# A minibinder against an SRPBCC family protein

The starting design, a 63-residue minibinder, lays its first helix against a helix of its target, an SRPBCC family protein, and pairs its first strand with a target strand.

Target: MPGRLRHFELRLETPLPAPIAWARILDLRAHDRLIPFTHIIEGLASADELRPGHRFVACTLLTRVGFRGRLLGFNDVMTFEEIEPPEEAHAGHARIVKSGKLVRGSIEVTVSPGRGDGAGRNENRPTPGSTVRWSQDFGLARFPGIVGLAAFAVAGPAYWVTLKRLLRG

Starting design: MSLKEIILAAAREVAKTAKPGDEFTAEIEEPDDDDGDGDDATYIVHVSVNPEGKPVLRFRVKR

Computed backbone of the complex, before any changes:
Amino acid sequence: MPGRLRHFELRLETPLPAPIAWARILDLRAHDRLIPFTHIIEGLASADELRPGHRFVACTLLTRVGFRGRLLGFNDVMTFEEIEPPEEAHAGHARIVKSGKLVRGSIEVTVSPGRGDGAGRNENRPTPGSTVRWSQDFGLARFPGIVGLAAFAVAGPAYWVTLKRLLRG
Amino acid sequence: MSLKEIILAAAREVAKTAKPGDEFTAEIEEPDDDDGDGDDATYIVHVSVNPEGKPVLRFRVKR
Repeated sequence: MPGRLRHFELRLETPLPAPIAWARILDLRAHDRLIPFTHIIEGLASADELRPGHRFVACTLLTRVGFRGRLLGFNDVMTFEEIEPPEEAHAGHARIVKSGKLVRGSIEVTVSPGRGDGAGRNENRPTPGSTVRWSQDFGLARFPGIVGLAAFAVAGPAYWVTLKRLLRG
Repeated sequence: MSLKEIILAAAREVAKTAKPGDEFTAEIEEPDDDDGDGDDATYIVHVSVNPEGKPVLRFRVKR
């Protein structure tokens, strides 16, 4: 059912300054190395190479089906529609649209200077570090509901783990 | 496996590494396959960390 999108949102605090956190979480080469069962097969780039219109494709192996050695997987085709990197006192923002045959939805990324309750509340005196918000709508076309739900339930934790790894110290 | 069990498993995985200030929210609109028969329900999971440093999971269904 293409009208039923599923949403998850991650909020992660880091001691890293906003420009550094941004460079890490949008380093597509790092995503290729760290995401389990997924490889970026097109559009590898570091964060400073990203521009509006940048297209990249992640191929996720869903399962190994042992039939004639064939693996089951699917492509997640993504394009940056908007991208504005942060500065030390200015939040960065990116919007990514998923437009594959199977995977649909969007990703909103915000990296704000400051941590804790002060992040985004009082921009005159932000707490050192930064806060990353990763918000995603996710939908699968042409899948039984339970399979789409299972994929969604794996995707949330996978992004959580990946982003936490990218923001380590 | 029920929808609830699948969503809670994801939340438990996130909770293993959540730190103060971290949050995870998942919101899923699906047909209710229990006795409610075909009506959509919204399943909501929230993971945060309390002031004592322990993860807190909240799950609810909105019909």

All structures and binding outcomes here are computed predictions, not measurements. Each trial makes swaps in the parent sequence, the best design so far, and is compared with it.

## The helix and strand pairing

Trial 1. What happens to binding with Glu13Met, in the binder's helix?

Prediction: Binding stays about the same. Both side chains rest on target Pro157, so the charge seems to matter little. The parent sequence stays.

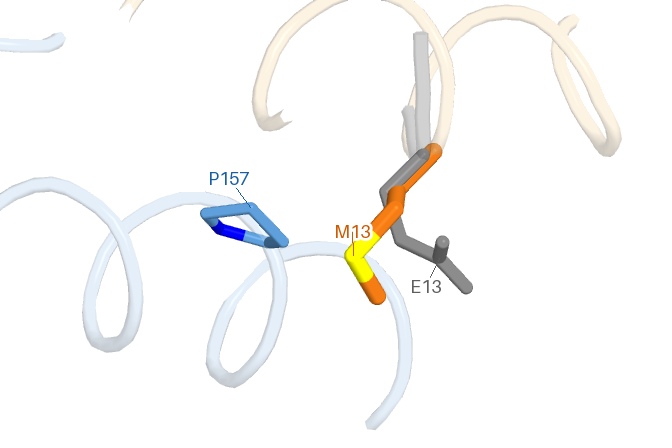
Glu13Met beside target Pro157, with the old side chain gray, the new one orange and target residues blue. Each close-up shows one of several predicted models, with close polar atoms joined by dashes; only those that persist from model to model count as bonds in the text.

Trial 2. Is Phe24Tyr, in the binder's strand, a stronger or weaker binder?

Prediction: Stronger. The ring keeps target Leu10, Gly156 and Trp160 and trades Phe8 for Pro157. Binder Ala26 picks up target Phe8, while contacts around target Arg6 rearrange. The hydroxyl shows no hydrogen bond to the target, so the gain may come from repacking. Tyr24 is carried forward.

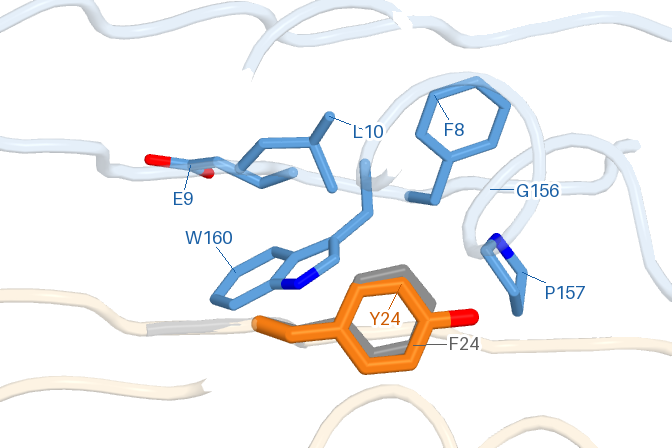
Phe24Tyr among target Phe8, Leu10, Gly156, Pro157 and Trp160.

Trial 3. Would the strand swaps Tyr24Leu and Glu27Asp mature affinity?

Prediction: No, they erode it sharply, leaving no reliable bound structure. Leucine may fill the ring's pocket poorly, and aspartate, a weak strand former, may loosen the backbone pairing with target His7. Either could be responsible.

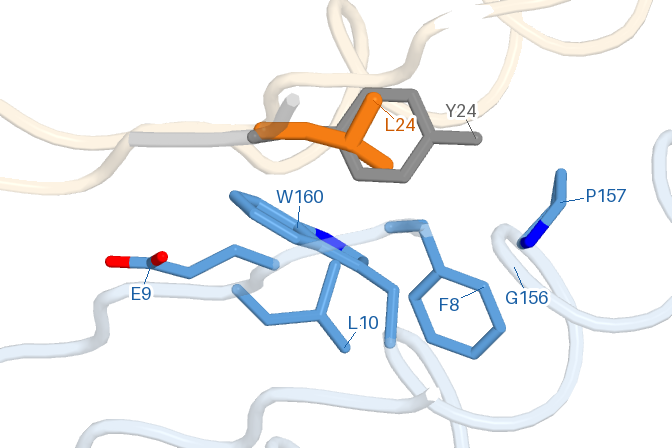
Tyr24Leu near target Leu10, Gly156 and Trp160.

Trial 4. How do Leu3Pro, Thr17Asn, Tyr24Arg and Glu29Asp rate together?

Prediction: Very harmful, most likely, with no dependable placement. Proline enters the helix beside target Leu149, the threonine bonded to target Trp160 goes, a charge enters the ring's pocket, and a loop side chain on target Arg4 shortens. No single cause can be separated.

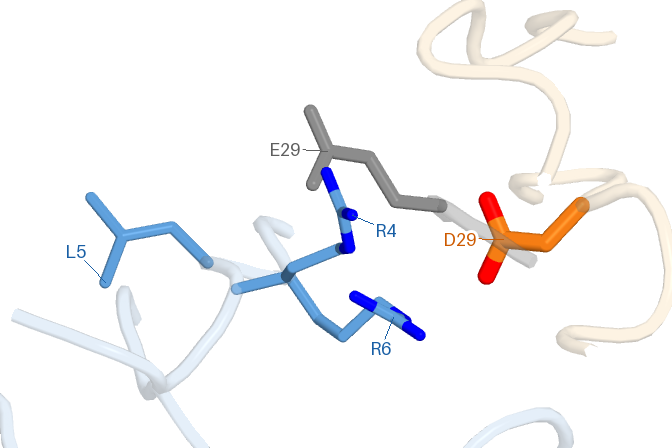
Glu29Asp laid onto the parent's pose, near target Arg4 and Arg6.

Trial 5. What does the helix swap Val14Met do to binding?

Prediction: Binding decreases. Methionine touches target Pro157 and Trp160 as valine did, but binder Tyr24 loses that proline and binder residues 28 and 29 lose contacts with target Arg6. The longer side chain probably displaces its neighbors.

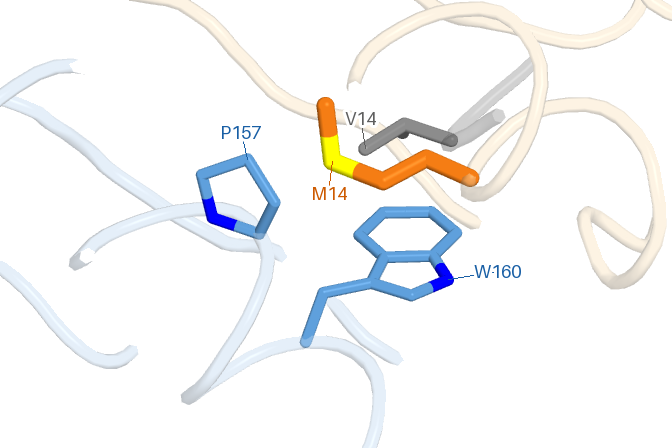
Val14Met against target Pro157 and Trp160.

Trial 6. Do Val14Tyr and the strand swap Ile28Glu make a stronger or weaker binder?

Prediction: Much weaker, and the complex becomes uncertain. Tyrosine may crowd valine's place on target Pro157 and Trp160, while glutamate puts a charge where isoleucine touched target Arg6 and Ala153. Tyr24 remains the only swap kept.

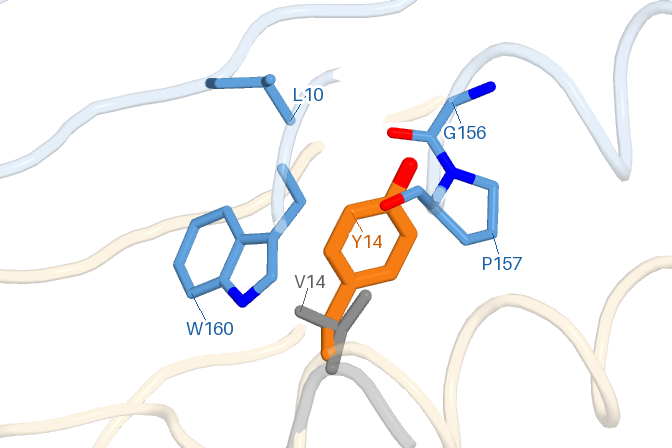
Val14Tyr near target Leu10, Pro157 and Trp160.

## The ends of the binder's strand

Trial 7. Are Ile6Phe, Ile28Ala, Glu29Asp and Glu30Lys affinity-maturing?

Prediction: Yes, they mature affinity. In the binder's helix, Ile6 only grazed the target, whereas Phe6 covers target Ile146, Leu149, Ala150 and Ala153. At the strand's end, Ala28 keeps target Arg6 and trades Ala153 for Phe152. In the following loop, Asp29 adds a salt bridge to target Arg4, and Lys30 makes a backbone hydrogen bond to target Arg6. The four share the credit and are carried forward.

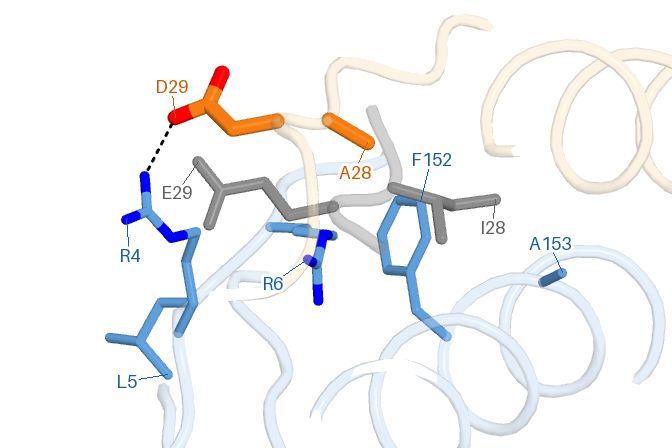
Glu29Asp and Ile28Ala near target Arg4, Arg6, Phe152 and Ala153.

Trial 8. How does Asp22Gln, in the loop before the strand, rate?

Prediction: Very harmful, most likely, with no convincing pose. Asp22 lay against target Leu12 and Trp160, hydrogen-bonded to the backbone of target Glu13, and formed a salt bridge with target Lys164. Longer and neutral, glutamine probably cannot reproduce that network.

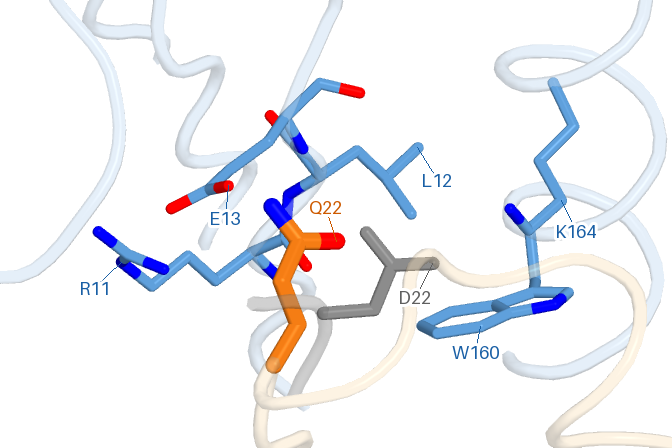
Asp22Gln laid onto the parent's pose, near target Leu12, Glu13, Trp160 and Lys164.

Trial 9. What happens to binding with Leu3Val and Asp29Ser?

Prediction: Binding increases. Val3, early in the helix, nearly withdraws from target Leu149. Ser29 replaces the salt bridge to target Arg4 with a hydrogen bond and keeps the backbone bond to target Arg6. These contacts do not explain the gain. Both swaps enter the parent sequence.

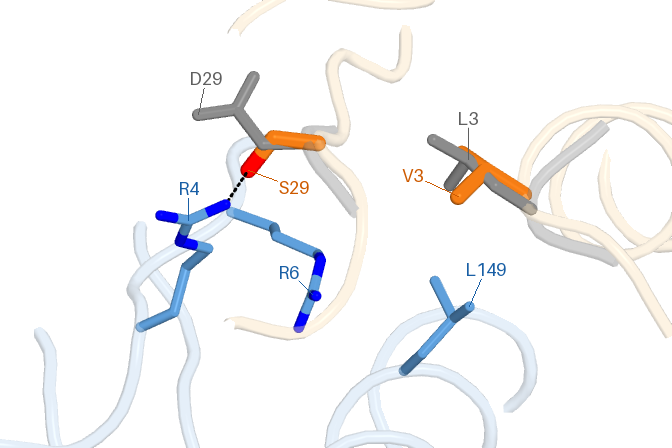
Asp29Ser and Leu3Val near target Arg4, Arg6 and Leu149.

Trial 10. Is Ala28Lys a stronger or weaker binder?

Prediction: Weaker. Lysine still touches target Arg6, but binder Ser29 loses its bonds to target Arg4 and Arg6, and binder Pro31 leaves target Gly145. A charged side chain here seems to unsettle the following loop.

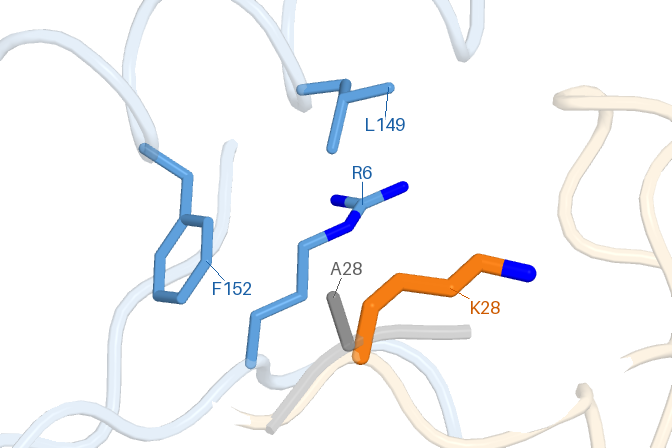
Ala28Lys near target Arg6, Leu149 and Phe152.

Trial 11. Would Ala18Gln, Asp22Thr, Glu27Asp and Ala28Val mature affinity?

Prediction: No, affinity falls steeply and the binder's position is unresolved. The loop swaps enlarge a residue on target Trp160 and remove the charge facing target Lys164. The strand swaps sit beside target His7 and Arg6. Losing Asp22 could suffice, but is not isolated here.

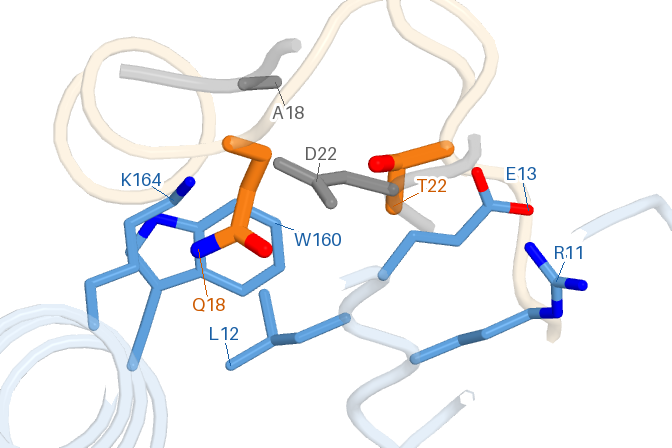
Asp22Thr and Ala18Gln laid onto the parent's pose, near target Trp160 and Lys164.

Trial 12. How do Thr17Ser, Pro20Ser, Asp22Tyr and Asp33Glu rate together?

Prediction: Very harmful, most likely, with no trustworthy complex. Thr17 and Asp22 both engaged target Trp160 and Lys164, Pro20 brushed target Glu13, and Asp33 bonded to the backbone of target Gly145. Losing the aspartate at 22 is again a plausible cause among several.

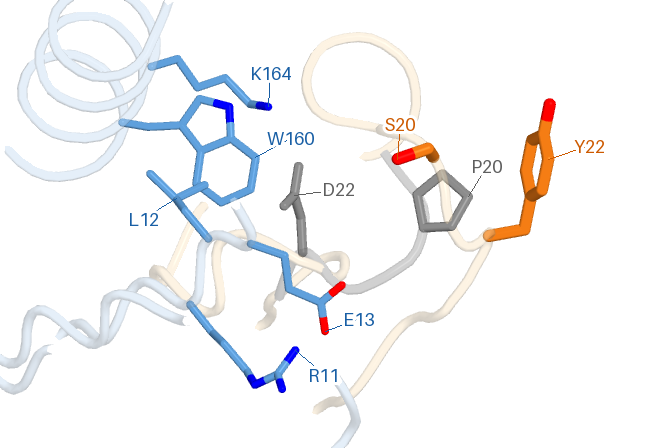
Asp22Tyr and Pro20Ser laid onto the parent's pose, near target Glu13, Trp160 and Lys164.

## The strand's two faces and flanking loops

Trial 13. What do Ala26Glu in the strand and Asp33Asn in the following loop do to binding?

Prediction: Binding decreases greatly. Glu26 gains target Phe8 and a salt bridge to target Arg6, but leaves target Phe152. Asn33 loses the bond to target Gly145, and the binder's helix sheds contacts with target Ile146, Ala153 and Pro157. A charge among aromatic rings may cost more than its salt bridge returns, though either swap could contribute.

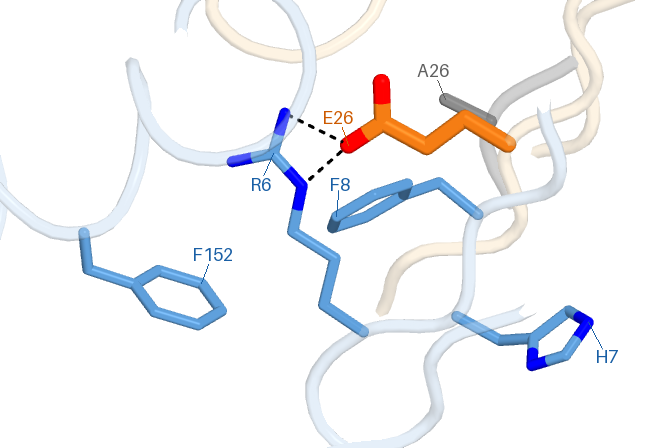
Ala26Glu near target Arg6, Phe8 and Phe152.

Trial 14. Do the strand swaps Thr25Trp and Ala28Asp make a stronger or weaker binder?

Prediction: Weaker. Trp25 keeps the backbone pairing with target Glu9 and adds packing there, while Asp28 forms salt bridges with target Arg4 and Arg6. Yet binder Ser29 and Pro31 lose the same contacts as with Lys28, suggesting that either charge at 28 disturbs the loop.

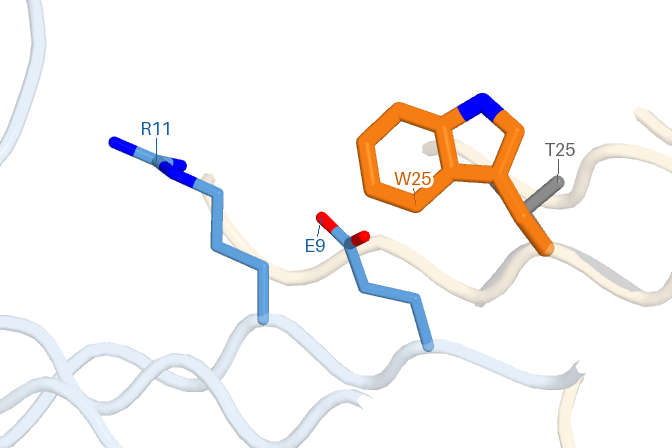
Thr25Trp beside target Glu9 and Arg11.

Trial 15. Are Tyr24Phe and Glu27Tyr affinity-maturing?

Prediction: No, affinity stays roughly flat. Phe24 regains target Phe8, and Tyr27 keeps its backbone pairing while spreading over target Leu5, His7 and Glu9. Binder Ser29 gains bonds to target Leu5 but loses the one to target Arg4. Gains and losses may cancel, and neither swap is kept.

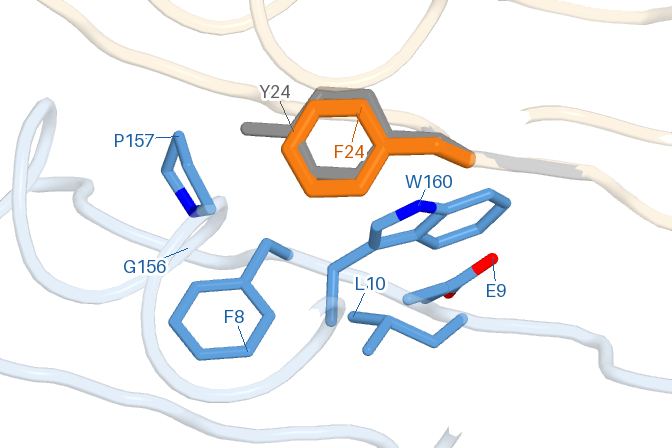
Tyr24Phe among target Phe8, Leu10, Gly156 and Trp160.

Trial 16. How do Thr25Asp and Pro31Arg rate together?

Prediction: Very harmful, most likely, with no credible docking. Aspartate may weaken the strand and repel its partner, target Glu9. Arginine replaces a rigid loop residue nestled on target Gly145 and Leu149, bringing positive charge near the target's arginines. Their shares are unknown.

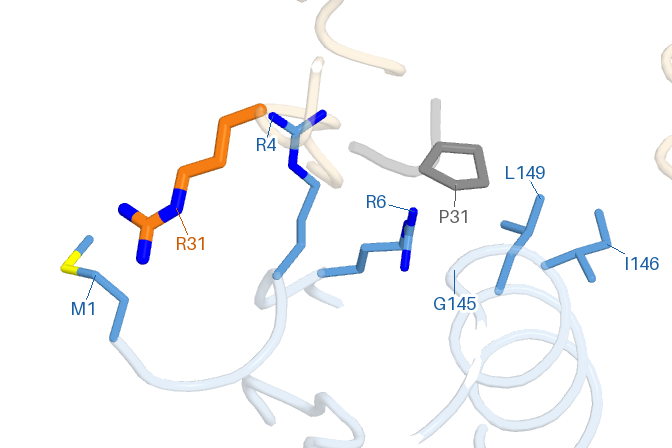
Pro31Arg laid onto the parent's pose, near target Arg4, Arg6, Gly145 and Leu149.

Trial 17. What happens to binding with Asp22Phe?

Prediction: Binding decreases. The ring lies against target Leu12, Trp160 and Lys164, but cannot make aspartate's salt bridge or side-chain hydrogen bond. Nearby backbone bonds rearrange, and binder Ala18 leaves target Trp160. Packing apparently compensates only in part.

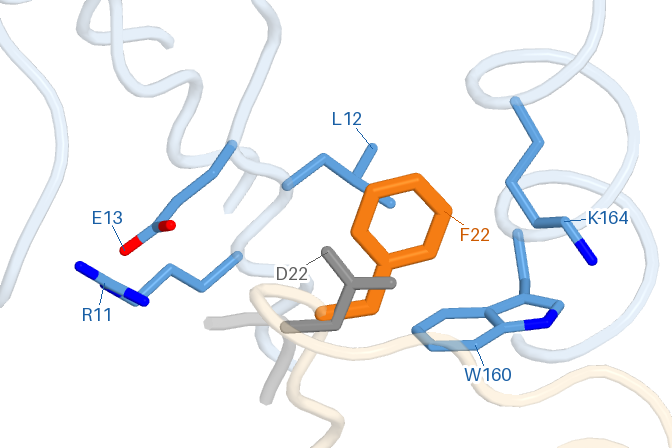
Asp22Phe among target Leu12, Glu13, Trp160 and Lys164.

Trial 18. Do Lys19Ile and Glu27Trp make a stronger or weaker binder?

Prediction: Far weaker, with no well-defined pose. Lys19, in the loop after the helix, only skimmed target Lys164, and Glu27 met target His7 through its backbone. Those contacts do not explain the drop, particularly as tyrosine was accommodated at 27.

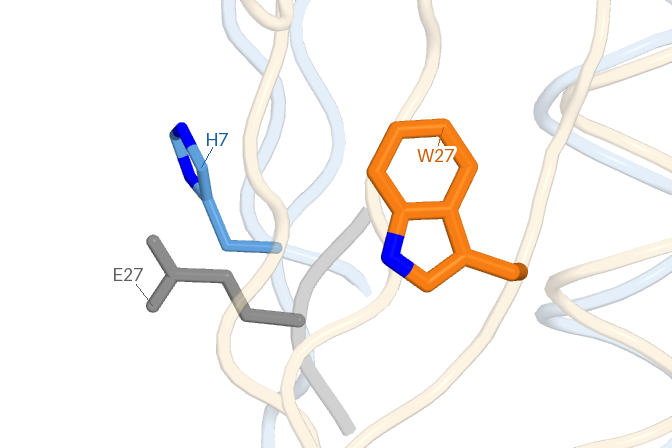
Glu27Trp laid onto the parent's pose, beside target His7.

Trial 19. Would Glu27Lys mature affinity?

Prediction: No, affinity stays about level. The backbone pairing with target His7 survives the charge reversal, although binder Asp32 loses its salt bridge to target Arg4. The parent sequence stays.

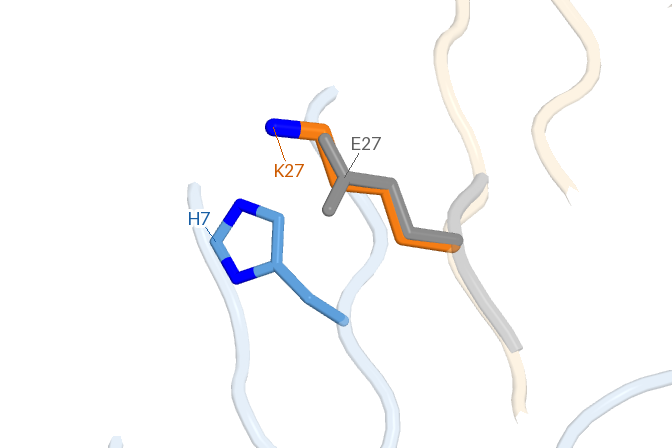
Glu27Lys beside target His7.

## The whole interface

The best design comes from trial 9 and carries Leu3Val, Ile6Phe, Phe24Tyr, Ile28Ala, Glu29Ser and Glu30Lys. Its interface is confidently modelled, and it is predicted to bind far better than the start.

Final design: MSVKEFILAAAREVAKTAKPGDEYTAEASKPDDDDGDGDDATYIVHVSVNPEGKPVLRFRVKR

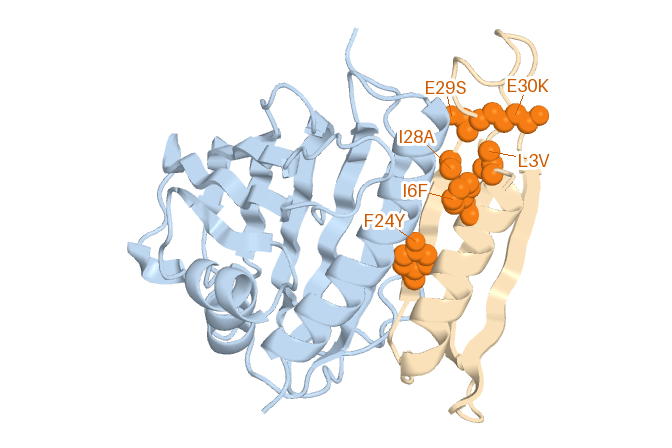
The final complex, with the target pale blue, the binder pale orange and side chains that differ from the start as orange spheres.

Against this target, the predictions favor a binder strand whose residues 23, 25 and 27 pair through the backbone with target Arg11, Glu9 and His7. Position 27 tolerates either charge. Between them, an aromatic ring at 24, preferably tyrosine, fills the pocket by target Leu10, Gly156 and Trp160, and a small nonpolar residue at 26 meets target Phe152.

On the binder's helix, they favor compact Val14 against target Pro157 and Trp160, and retain Thr17 bonded to target Trp160 and Lys164. Phe6 covers the hydrophobic patch around target Leu149, though its benefit is seen only alongside other swaps. In the loops, the clearest preference is Asp22, linking target Lys164 and the Glu13 backbone. Ser29, Pro31 and Asp33 hold the other end against target Arg4, Arg6 and Gly145.

The predictions disfavor replacing Asp22, enlarging Val14 and placing charge at 28. Variants with a nonaromatic residue at 24 or an acid at 26 also fare poorly, though always with other swaps present. A new salt bridge appears to be a poor trade when it disturbs the packing and backbone bonds around it.